# Shaping an antibody against a Campylobacter peptidase domain

The target is a Peptidase M15C domain-containing protein from Campylobacter, possibly a single domain of it. The site is a mostly helical surface bordered by strands and loops, and the binder is an antibody Fv.

Target sequence: MTLGQNQEKFTQDLVQILNYLIDNGYTIRLGEVERTQAQQYLYIKEGKSKTYNSMHLKRCAADLHIFKGGEWLQSKTQLQSIGDYWESLDKNNKWGGNFKNFIDTPHFERQC

Starting binder: VH: QITLKESGPTLVKPTQTLTLTCTVSGFSLTSNYVHWIRQPPGKALEWLGVIFRNGKARYNAAFMSRLTITKDNSKNQVVLTMNNMDPVDTATYYCARQRRNRMYIDYWGQGTLVTVSS VL: DIQMTQSPSSLSASVGDRVTITCKASQDIFDDLAWYQQKPGKAPKLLIYDATKLQTGVPDRFSGSGYGTDFTFTISSLQPEDIATYFCQQYFHRPYTFGQGTKLEIK

Co-folded model of the target and the binder:
Amino acid sequence: MTLGQNQEKFTQDLVQILNYLIDNGYTIRLGEVERTQAQQYLYIKEGKSKTYNSMHLKRCAADLHIFKGGEWLQSKTQLQSIGDYWESLDKNNKWGGNFKNFIDTPHFERQC
Amino acid sequence: QITLKESGPTLVKPTQTLTLTCTVSGFSLTSNYVHWIRQPPGKALEWLGVIFRNGKARYNAAFMSRLTITKDNSKNQVVLTMNNMDPVDTATYYCARQRRNRMYIDYWGQGTLVTVSS
Amino acid sequence: DIQMTQSPSSLSASVGDRVTITCKASQDIFDDLAWYQQKPGKAPKLLIYDATKLQTGVPDRFSGSGYGTDFTFTISSLQPEDIATYFCQQYFHRPYTFGQGTKLEIK
């Protein structure tokens, strides 16, 4: 698949998870979607990222800030079923809460 | 009409492997999730795990080492395999449906009693 | 794991009585709670989801209330066919966990 085709598939999956969350009583604030190389470099220097190959650089990732009952849900345990839903949509979909070296629970991506 | 039906052996000897099949009707395994739950006699229900529409499974950590859930979408079947059965595993085993866009279980099978004894 | 503590464990009431069963979660589950009815020898049947919402086809004498950790299930006017065990279930965290059940008998 081309980069553009991957980006379009990521967007289709993003629509699905947003609808899933809304249907189940969650509210969402979108965080970062596209990240520039300059921002990625700064994140690495600040210890906020460990890779130069973030899917945010390719517009194949988005951060979702997920709330229920007015509470911002941030823990892996609270968000695990939502992360599993994301990964069930496509074999290339990865949820940052399942990252082994750097847990990033707001992060949803398509590896491409 | 939505139905789930558990089938398999009713008697298993200790150390043997249990295999149960859940046959579903009235919904597609490609757009729904199926859970396995058991109820030991006189005790609370225990969640065993779930198989997702894409065939990925998640398990209760207490059973994870000996539990496998698989499916065949074309046969409308979900299969539970539990290794190294013990008398404490005697229970009624249920399969149950979760709709793709909801988080709760809405339909259960009738259950099948599995007795583990010599 | 989220522990679900249900009370009472058994209950005896007359036809027409108001019946109340409670369920307490060991941590905040918001409204991710279901109530089930299980008649002897039968599959559990979903009555209430999202703590308060009545499942399609369930009589309106059944209701649920609560949010967070404390939940209540009510039968407004007990009928003879309501003989069953009733239990709650949380679906906020994995593993999903269940109350131990309340066996309801008719006098």

Every structure and every effect on binding here is a computer prediction rather than a measurement. Binder residues carry HC for the heavy chain or LC for the light chain, and unprefixed residues belong to the target. Numbering is sequential along each chain. Each variant is built on, and compared with, the best design so far, called the template.

## The heavy chain at D84 and S88

Problem: What is your call on HC N54→L: keep, cut, or indifferent?

Solution: Keep; predicted binding improves, and this becomes the template. Asparagine at this CDR-H2 position rests on S88, while leucine also reaches D90. HC Y33 and HC R53 now engage S88, although HC F52 leaves it, HC R58 loses its salt bridge to E87, and HC M103 loses a hydrogen bond to N24. The benefit may come from this wider rearrangement.

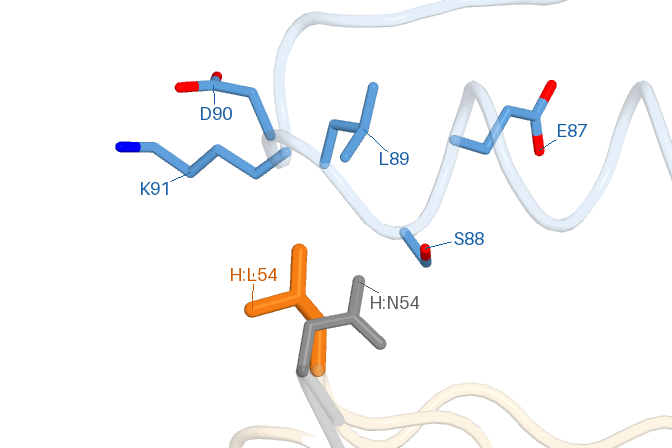
HC N54→L is shown near S88 and D90, with the old side chain gray, the new one orange and target residues blue. Here and below, any dashes link polar atoms that lie close in one sampled model; a bond that most other predictions lack is treated as absent in the text.

Problem: Does HC F52→N + HC R100→L strengthen or weaken the complex?

Solution: It greatly weakens the modelled complex. In the template, HC F52 in CDR-H2 lies against D84, and HC R100 in CDR-H3 against Y85. The variant cannot be placed reliably, so its contacts are unknown and neither change can be singled out.

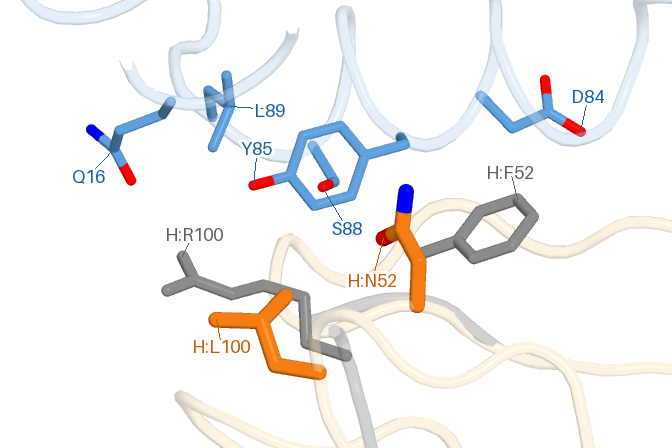
HC F52→N + HC R100→L is laid onto the template's pose beside D84, Y85 and S88.

Problem: Is HC Y33→R + HC F52→R a gain, a loss, or neutral for binding?

Solution: A large predicted loss, with no dependable pose. HC Y33 in CDR-H1 contacts and hydrogen-bonds to S88 in the template, and HC F52 covers D84. Arginines might seem suited to an acidic helix, but they may pack less well than the rings and crowd positive charge into already basic loops.

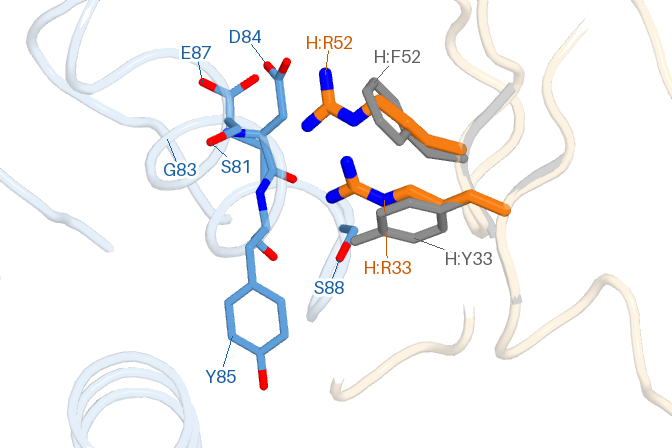
HC Y33→R + HC F52→R is overlaid on the template's pose near D84, E87 and S88.

## The light chain at K68 and T77

Problem: If LC D32→F + LC H93→E were made, would the binder lose grip?

Solution: No, its predicted grip tightens, and both changes enter the template. In CDR-L1, LC 32 trades a salt bridge with K68 for packing against Y26 and K68. In CDR-L3, glutamate keeps histidine's contact with T77 and adds Q78. Elsewhere, HC M103 leaves Y20 and LC F30 leaves G69. The salt bridge appears expendable, but either change could supply the gain.

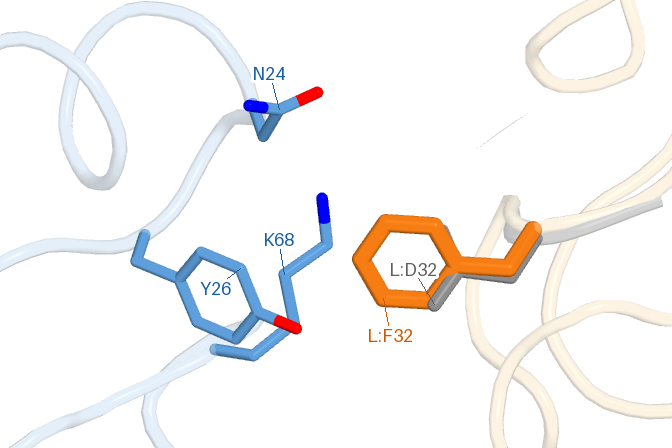
LC D32→F is shown with N24, Y26 and K68.

## Around Y85, S88 and K68

Problem: May I ask whether HC R100→I reduces the binder's hold?

Solution: No, the computed hold is about the same, and the template stays. Arginine lies against Y85, whereas isoleucine only grazes Y20 and Y85. Close packing here seems to contribute little in this template.

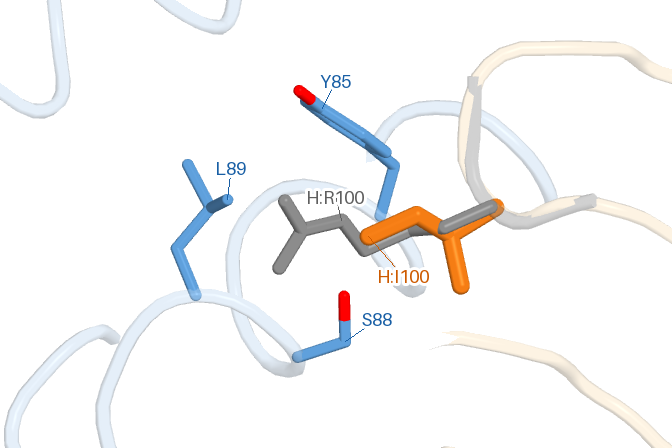
HC R100→I is shown beside Y85, S88 and L89.

Problem: Is HC Y33→G + HC L54→G + LC D28→P + LC F32→Y an upgrade over the template?

Solution: No, it is a steep predicted downgrade, without a trustworthy pose. The glycines remove side chains that meet S88 and D90, and may loosen their loops. Proline removes a negative charge near E71 but constrains CDR-L1, while tyrosine adds a hydroxyl to the ring facing Y26 and K68. Any of these could contribute.

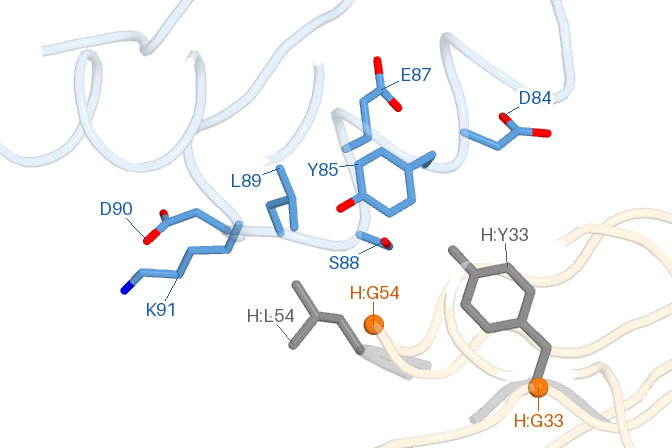
HC Y33→G + HC L54→G is laid onto the template's pose near D84, S88 and D90.

Problem: Would you keep, cut, or be indifferent to HC F52→L + HC R53→S + HC L54→N + LC F32→I?

Solution: Keep; modelled binding improves, and all four changes pass into the template. HC L52 still covers D84. HC S53 gives up arginine's hydrogen bond to the S88 backbone and only brushes that residue, HC N54 retains S88 without D90, and LC I32 retains K68 without Y26.

Meanwhile, HC R100 gains a hydrogen bond to the S88 backbone and HC M103 settles against Y20 and I82, while HC Y33 leaves S88 and HC R58 loses its packing against D84. Smaller side chains may let CDR-H3 seat more closely, though no single change can take the credit.

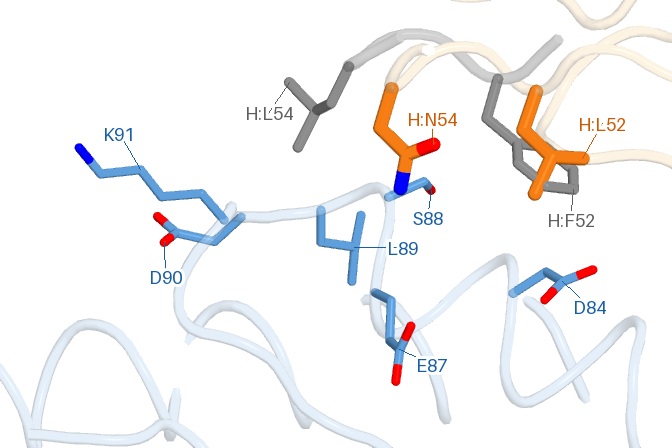
HC F52→L + HC L54→N is shown with D84, S88 and D90.

## Along the helix from Q80 to L89

Problem: Does LC Y96→Q make the complex stronger or weaker?

Solution: Neither, by prediction, so the template stands. This CDR-L3 tyrosine only skims S81, and glutamine makes no lasting contact. There is probably little to lose.

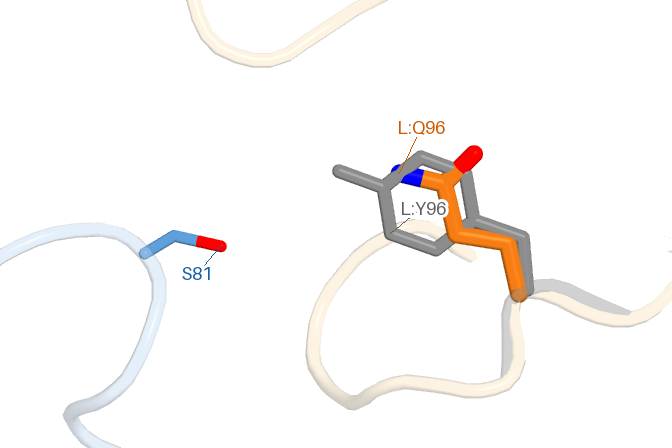
LC Y96→Q is shown near S81.

Problem: How would you label LC R94→Y: gain, loss, or neutral?

Solution: Neutral for predicted binding, and it is not carried forward. This CDR-L3 arginine forms a salt bridge with D84, whereas tyrosine leans on Q80. Packing by the broad ring may offset the lost charge pair.

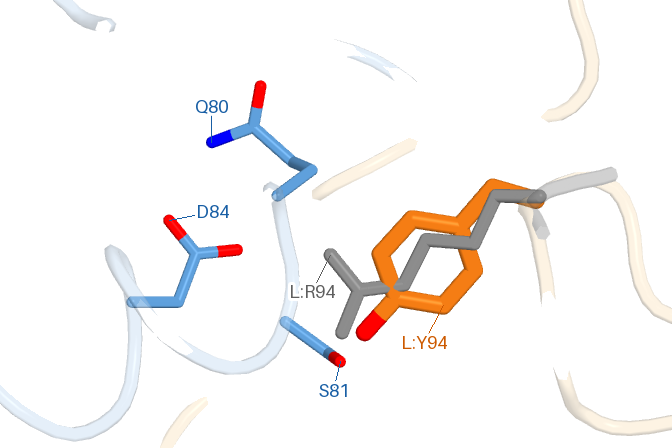
LC R94→Y is shown with Q80, S81 and D84.

Problem: Would HC R100→K loosen the binder's grip?

Solution: No, the expected grip stays about the same, as does the template. Arginine contacts Y85 and hydrogen-bonds to the S88 backbone. Lysine rests against both residues without that bond, which suggests the bond is dispensable.

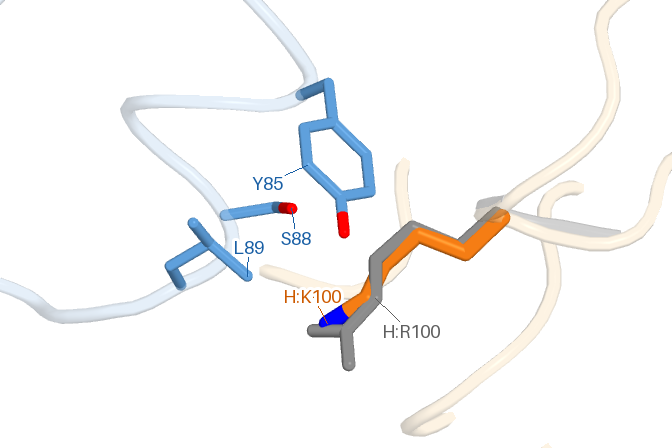
HC R100→K is shown beside Y85, S88 and L89.

## The surface around K68, L73 and Q78

Problem: Might LC I32→R + LC E93→S reduce the hold on the target?

Solution: Yes, the predicted hold falls sharply, and the binder adopts a different pose. Isoleucine's contact with K68 gives way to an arginine that pairs with D13 and sits near the like-charged K9. Serine loses glutamate's contacts with T77 and Q78. Repulsion between arginine and K68 could disfavor the original pose, but the two changes are not separated.

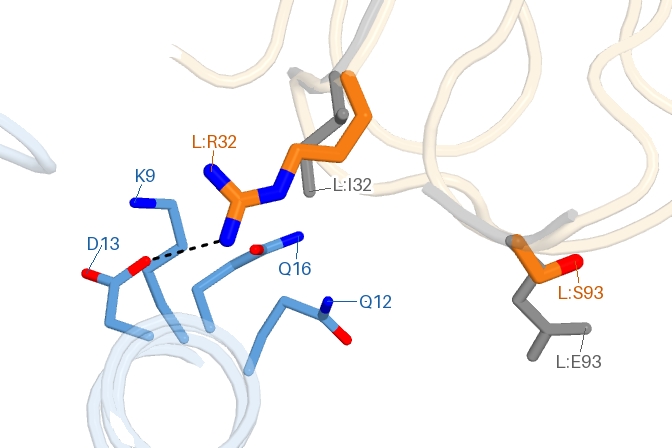
LC I32→R + LC E93→S is shown near K9, Q12, D13 and Q16, with the template laid onto the variant's pose.

Problem: Does LC I32→A count as an upgrade?

Solution: No, it is a sideways move in predicted binding, and isoleucine stays. Alanine loses the K68 contact, HC M103 leaves I82 and LC E93 leaves Q78, while LC F30 picks up G69. Bulk at LC 32 appears unnecessary.

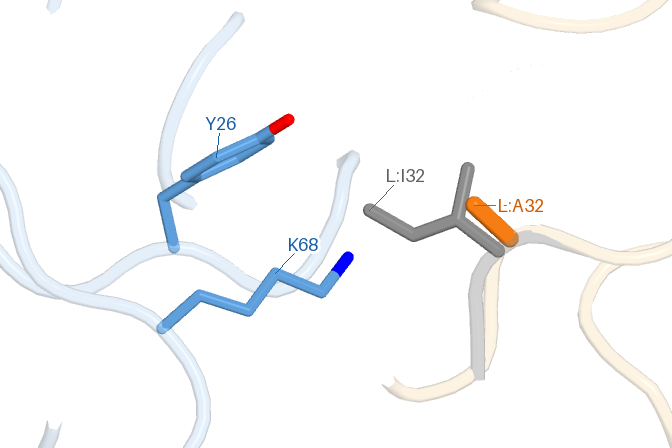
LC I32→A is shown with Y26 and K68.

Problem: Keep, cut, or indifferent: where does HC L52→K + LC F92→N belong?

Solution: Cut; computed binding is far worse, and no reliable pose emerges. The template sets HC L52 against D84 and LC F92, in CDR-L3, against L73 and Q78. Making both side chains polar may spoil that packing, even though lysine could in principle pair with D84.

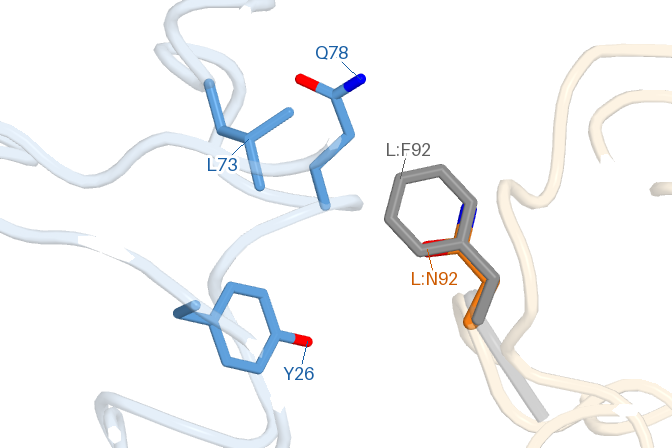
LC F92→N is shown with Y26, L73 and Q78.

## The heavy-chain loops from Y20 to S88

Problem: Is the complex strengthened or weakened by HC N54→R + HC M103→F?

Solution: Weakened, in the prediction, so the template stays. Arginine keeps asparagine's S88 contact and extends to D90 and K91. In CDR-H3, phenylalanine keeps methionine's contacts with Y20, N24, Y26 and I82 and adds S81. The added contacts do not explain the loss. Perhaps a rigid ring fits less well than flexible methionine, or arginine sits poorly beside K91.

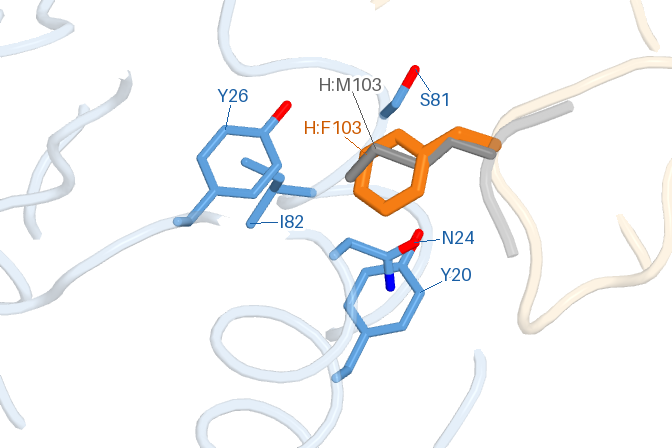
HC M103→F is shown among Y20, N24, Y26, S81 and I82.

Problem: Which label fits HC S31→D + HC R100→K: gain, loss, or neutral?

Solution: Neutral, as modelled, and neither change is adopted. Neither serine nor aspartate at HC 31, in CDR-H1, holds a stable target contact. Lysine this time preserves both the Y85 contact and the hydrogen bond to the S88 backbone, again appearing to stand in for arginine.

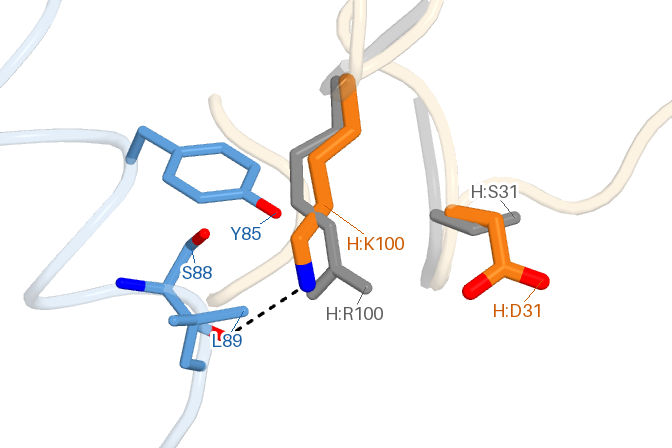
HC S31→D + HC R100→K is shown with Y85, S88 and L89.

## CDR-L3 between L73 and D84

Problem: If LC R94→Q were made, would the grip slacken?

Solution: Yes, the predicted grip loosens, so arginine stays. Glutamine exchanges the D84 salt bridge for contact with Q80. New contacts elsewhere, including a hydrogen bond from LC E93 to T77, do not make up the difference. Tyrosine makes the same exchange without penalty, so its larger surface may compensate where glutamine cannot.

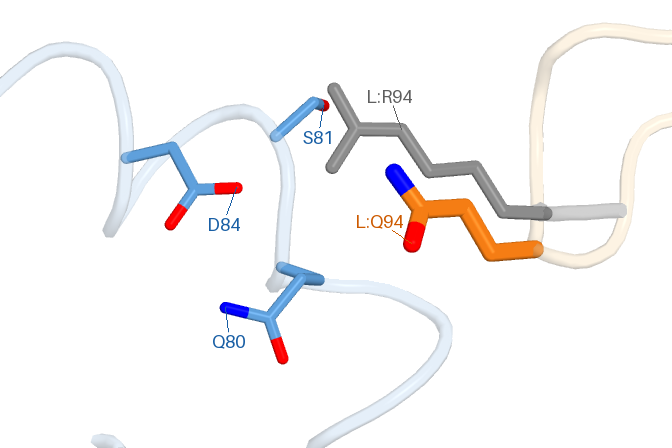
LC R94→Q is shown with Q80, S81 and D84.

Problem: Is LC F92→S a step up from the template?

Solution: No, predicted binding moves sideways, and the template is unchanged. Phenylalanine lies against L73 and Q78, while serine only brushes T77 and Q78. The ring seems dispensable, which casts suspicion on HC L52→K in the earlier pair, although serine does not prove that asparagine is tolerated.

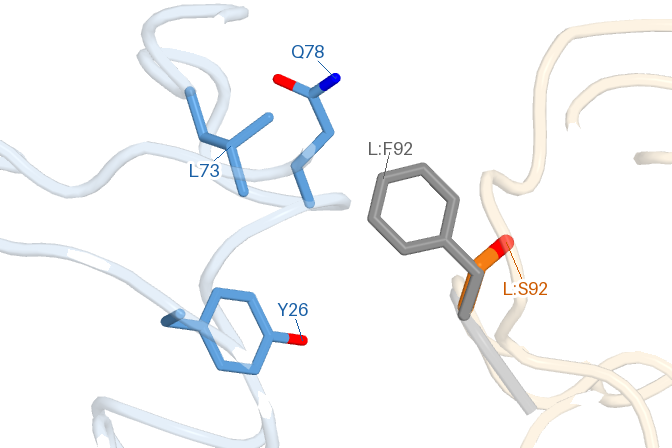
LC F92→S is shown with Y26, L73 and Q78.

## The whole interface

The best design overall carries HC F52→L + HC R53→S + LC D32→I + LC H93→E, with HC 54 back at its starting asparagine. Its predicted binding is far better than that of the start, and its interface is modelled with confidence.

Final binder: VH: QITLKESGPTLVKPTQTLTLTCTVSGFSLTSNYVHWIRQPPGKALEWLGVILSNGKARYNAAFMSRLTITKDNSKNQVVLTMNNMDPVDTATYYCARQRRNRMYIDYWGQGTLVTVSS VL: DIQMTQSPSSLSASVGDRVTITCKASQDIFDILAWYQQKPGKAPKLLIYDATKLQTGVPDRFSGSGYGTDFTFTISSLQPEDIATYFCQQYFERPYTFGQGTKLEIK

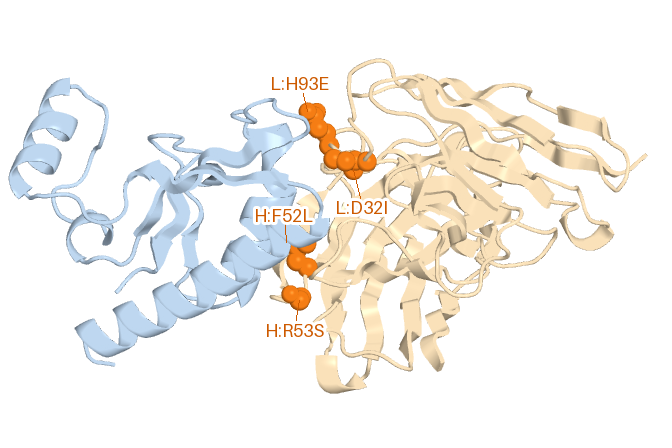
The whole final complex shows the target in pale blue and the binder in pale orange, with side chains that differ from the start as orange spheres.

The predictions favor a binder that meets D84 with a nonpolar side chain at HC 52 and salt bridges from HC R58 and LC R94, although tyrosine is tolerated at LC 94. In the favored design, flexible HC M103 lies among Y20, N24, Y26 and I82, and HC N101 makes a backbone hydrogen bond to N24. LC F30, acidic LC D31 and a nonpolar LC 32 surround K68, while LC E93 meets T77 and Q78. Several of these roles rest on modelled contacts or grouped changes alone.

The predictions leave room for lysine at HC 100, alanine at LC 32, serine at LC 92 and glutamine at LC 96, each taken singly. They disfavor glutamine at LC 94. With less certainty, because the changes come in groups, they also disfavor polar or basic residues at HC 52, arginine at LC 32, glycine or arginine at HC 33, and arginine at HC 54 combined with phenylalanine at HC 103.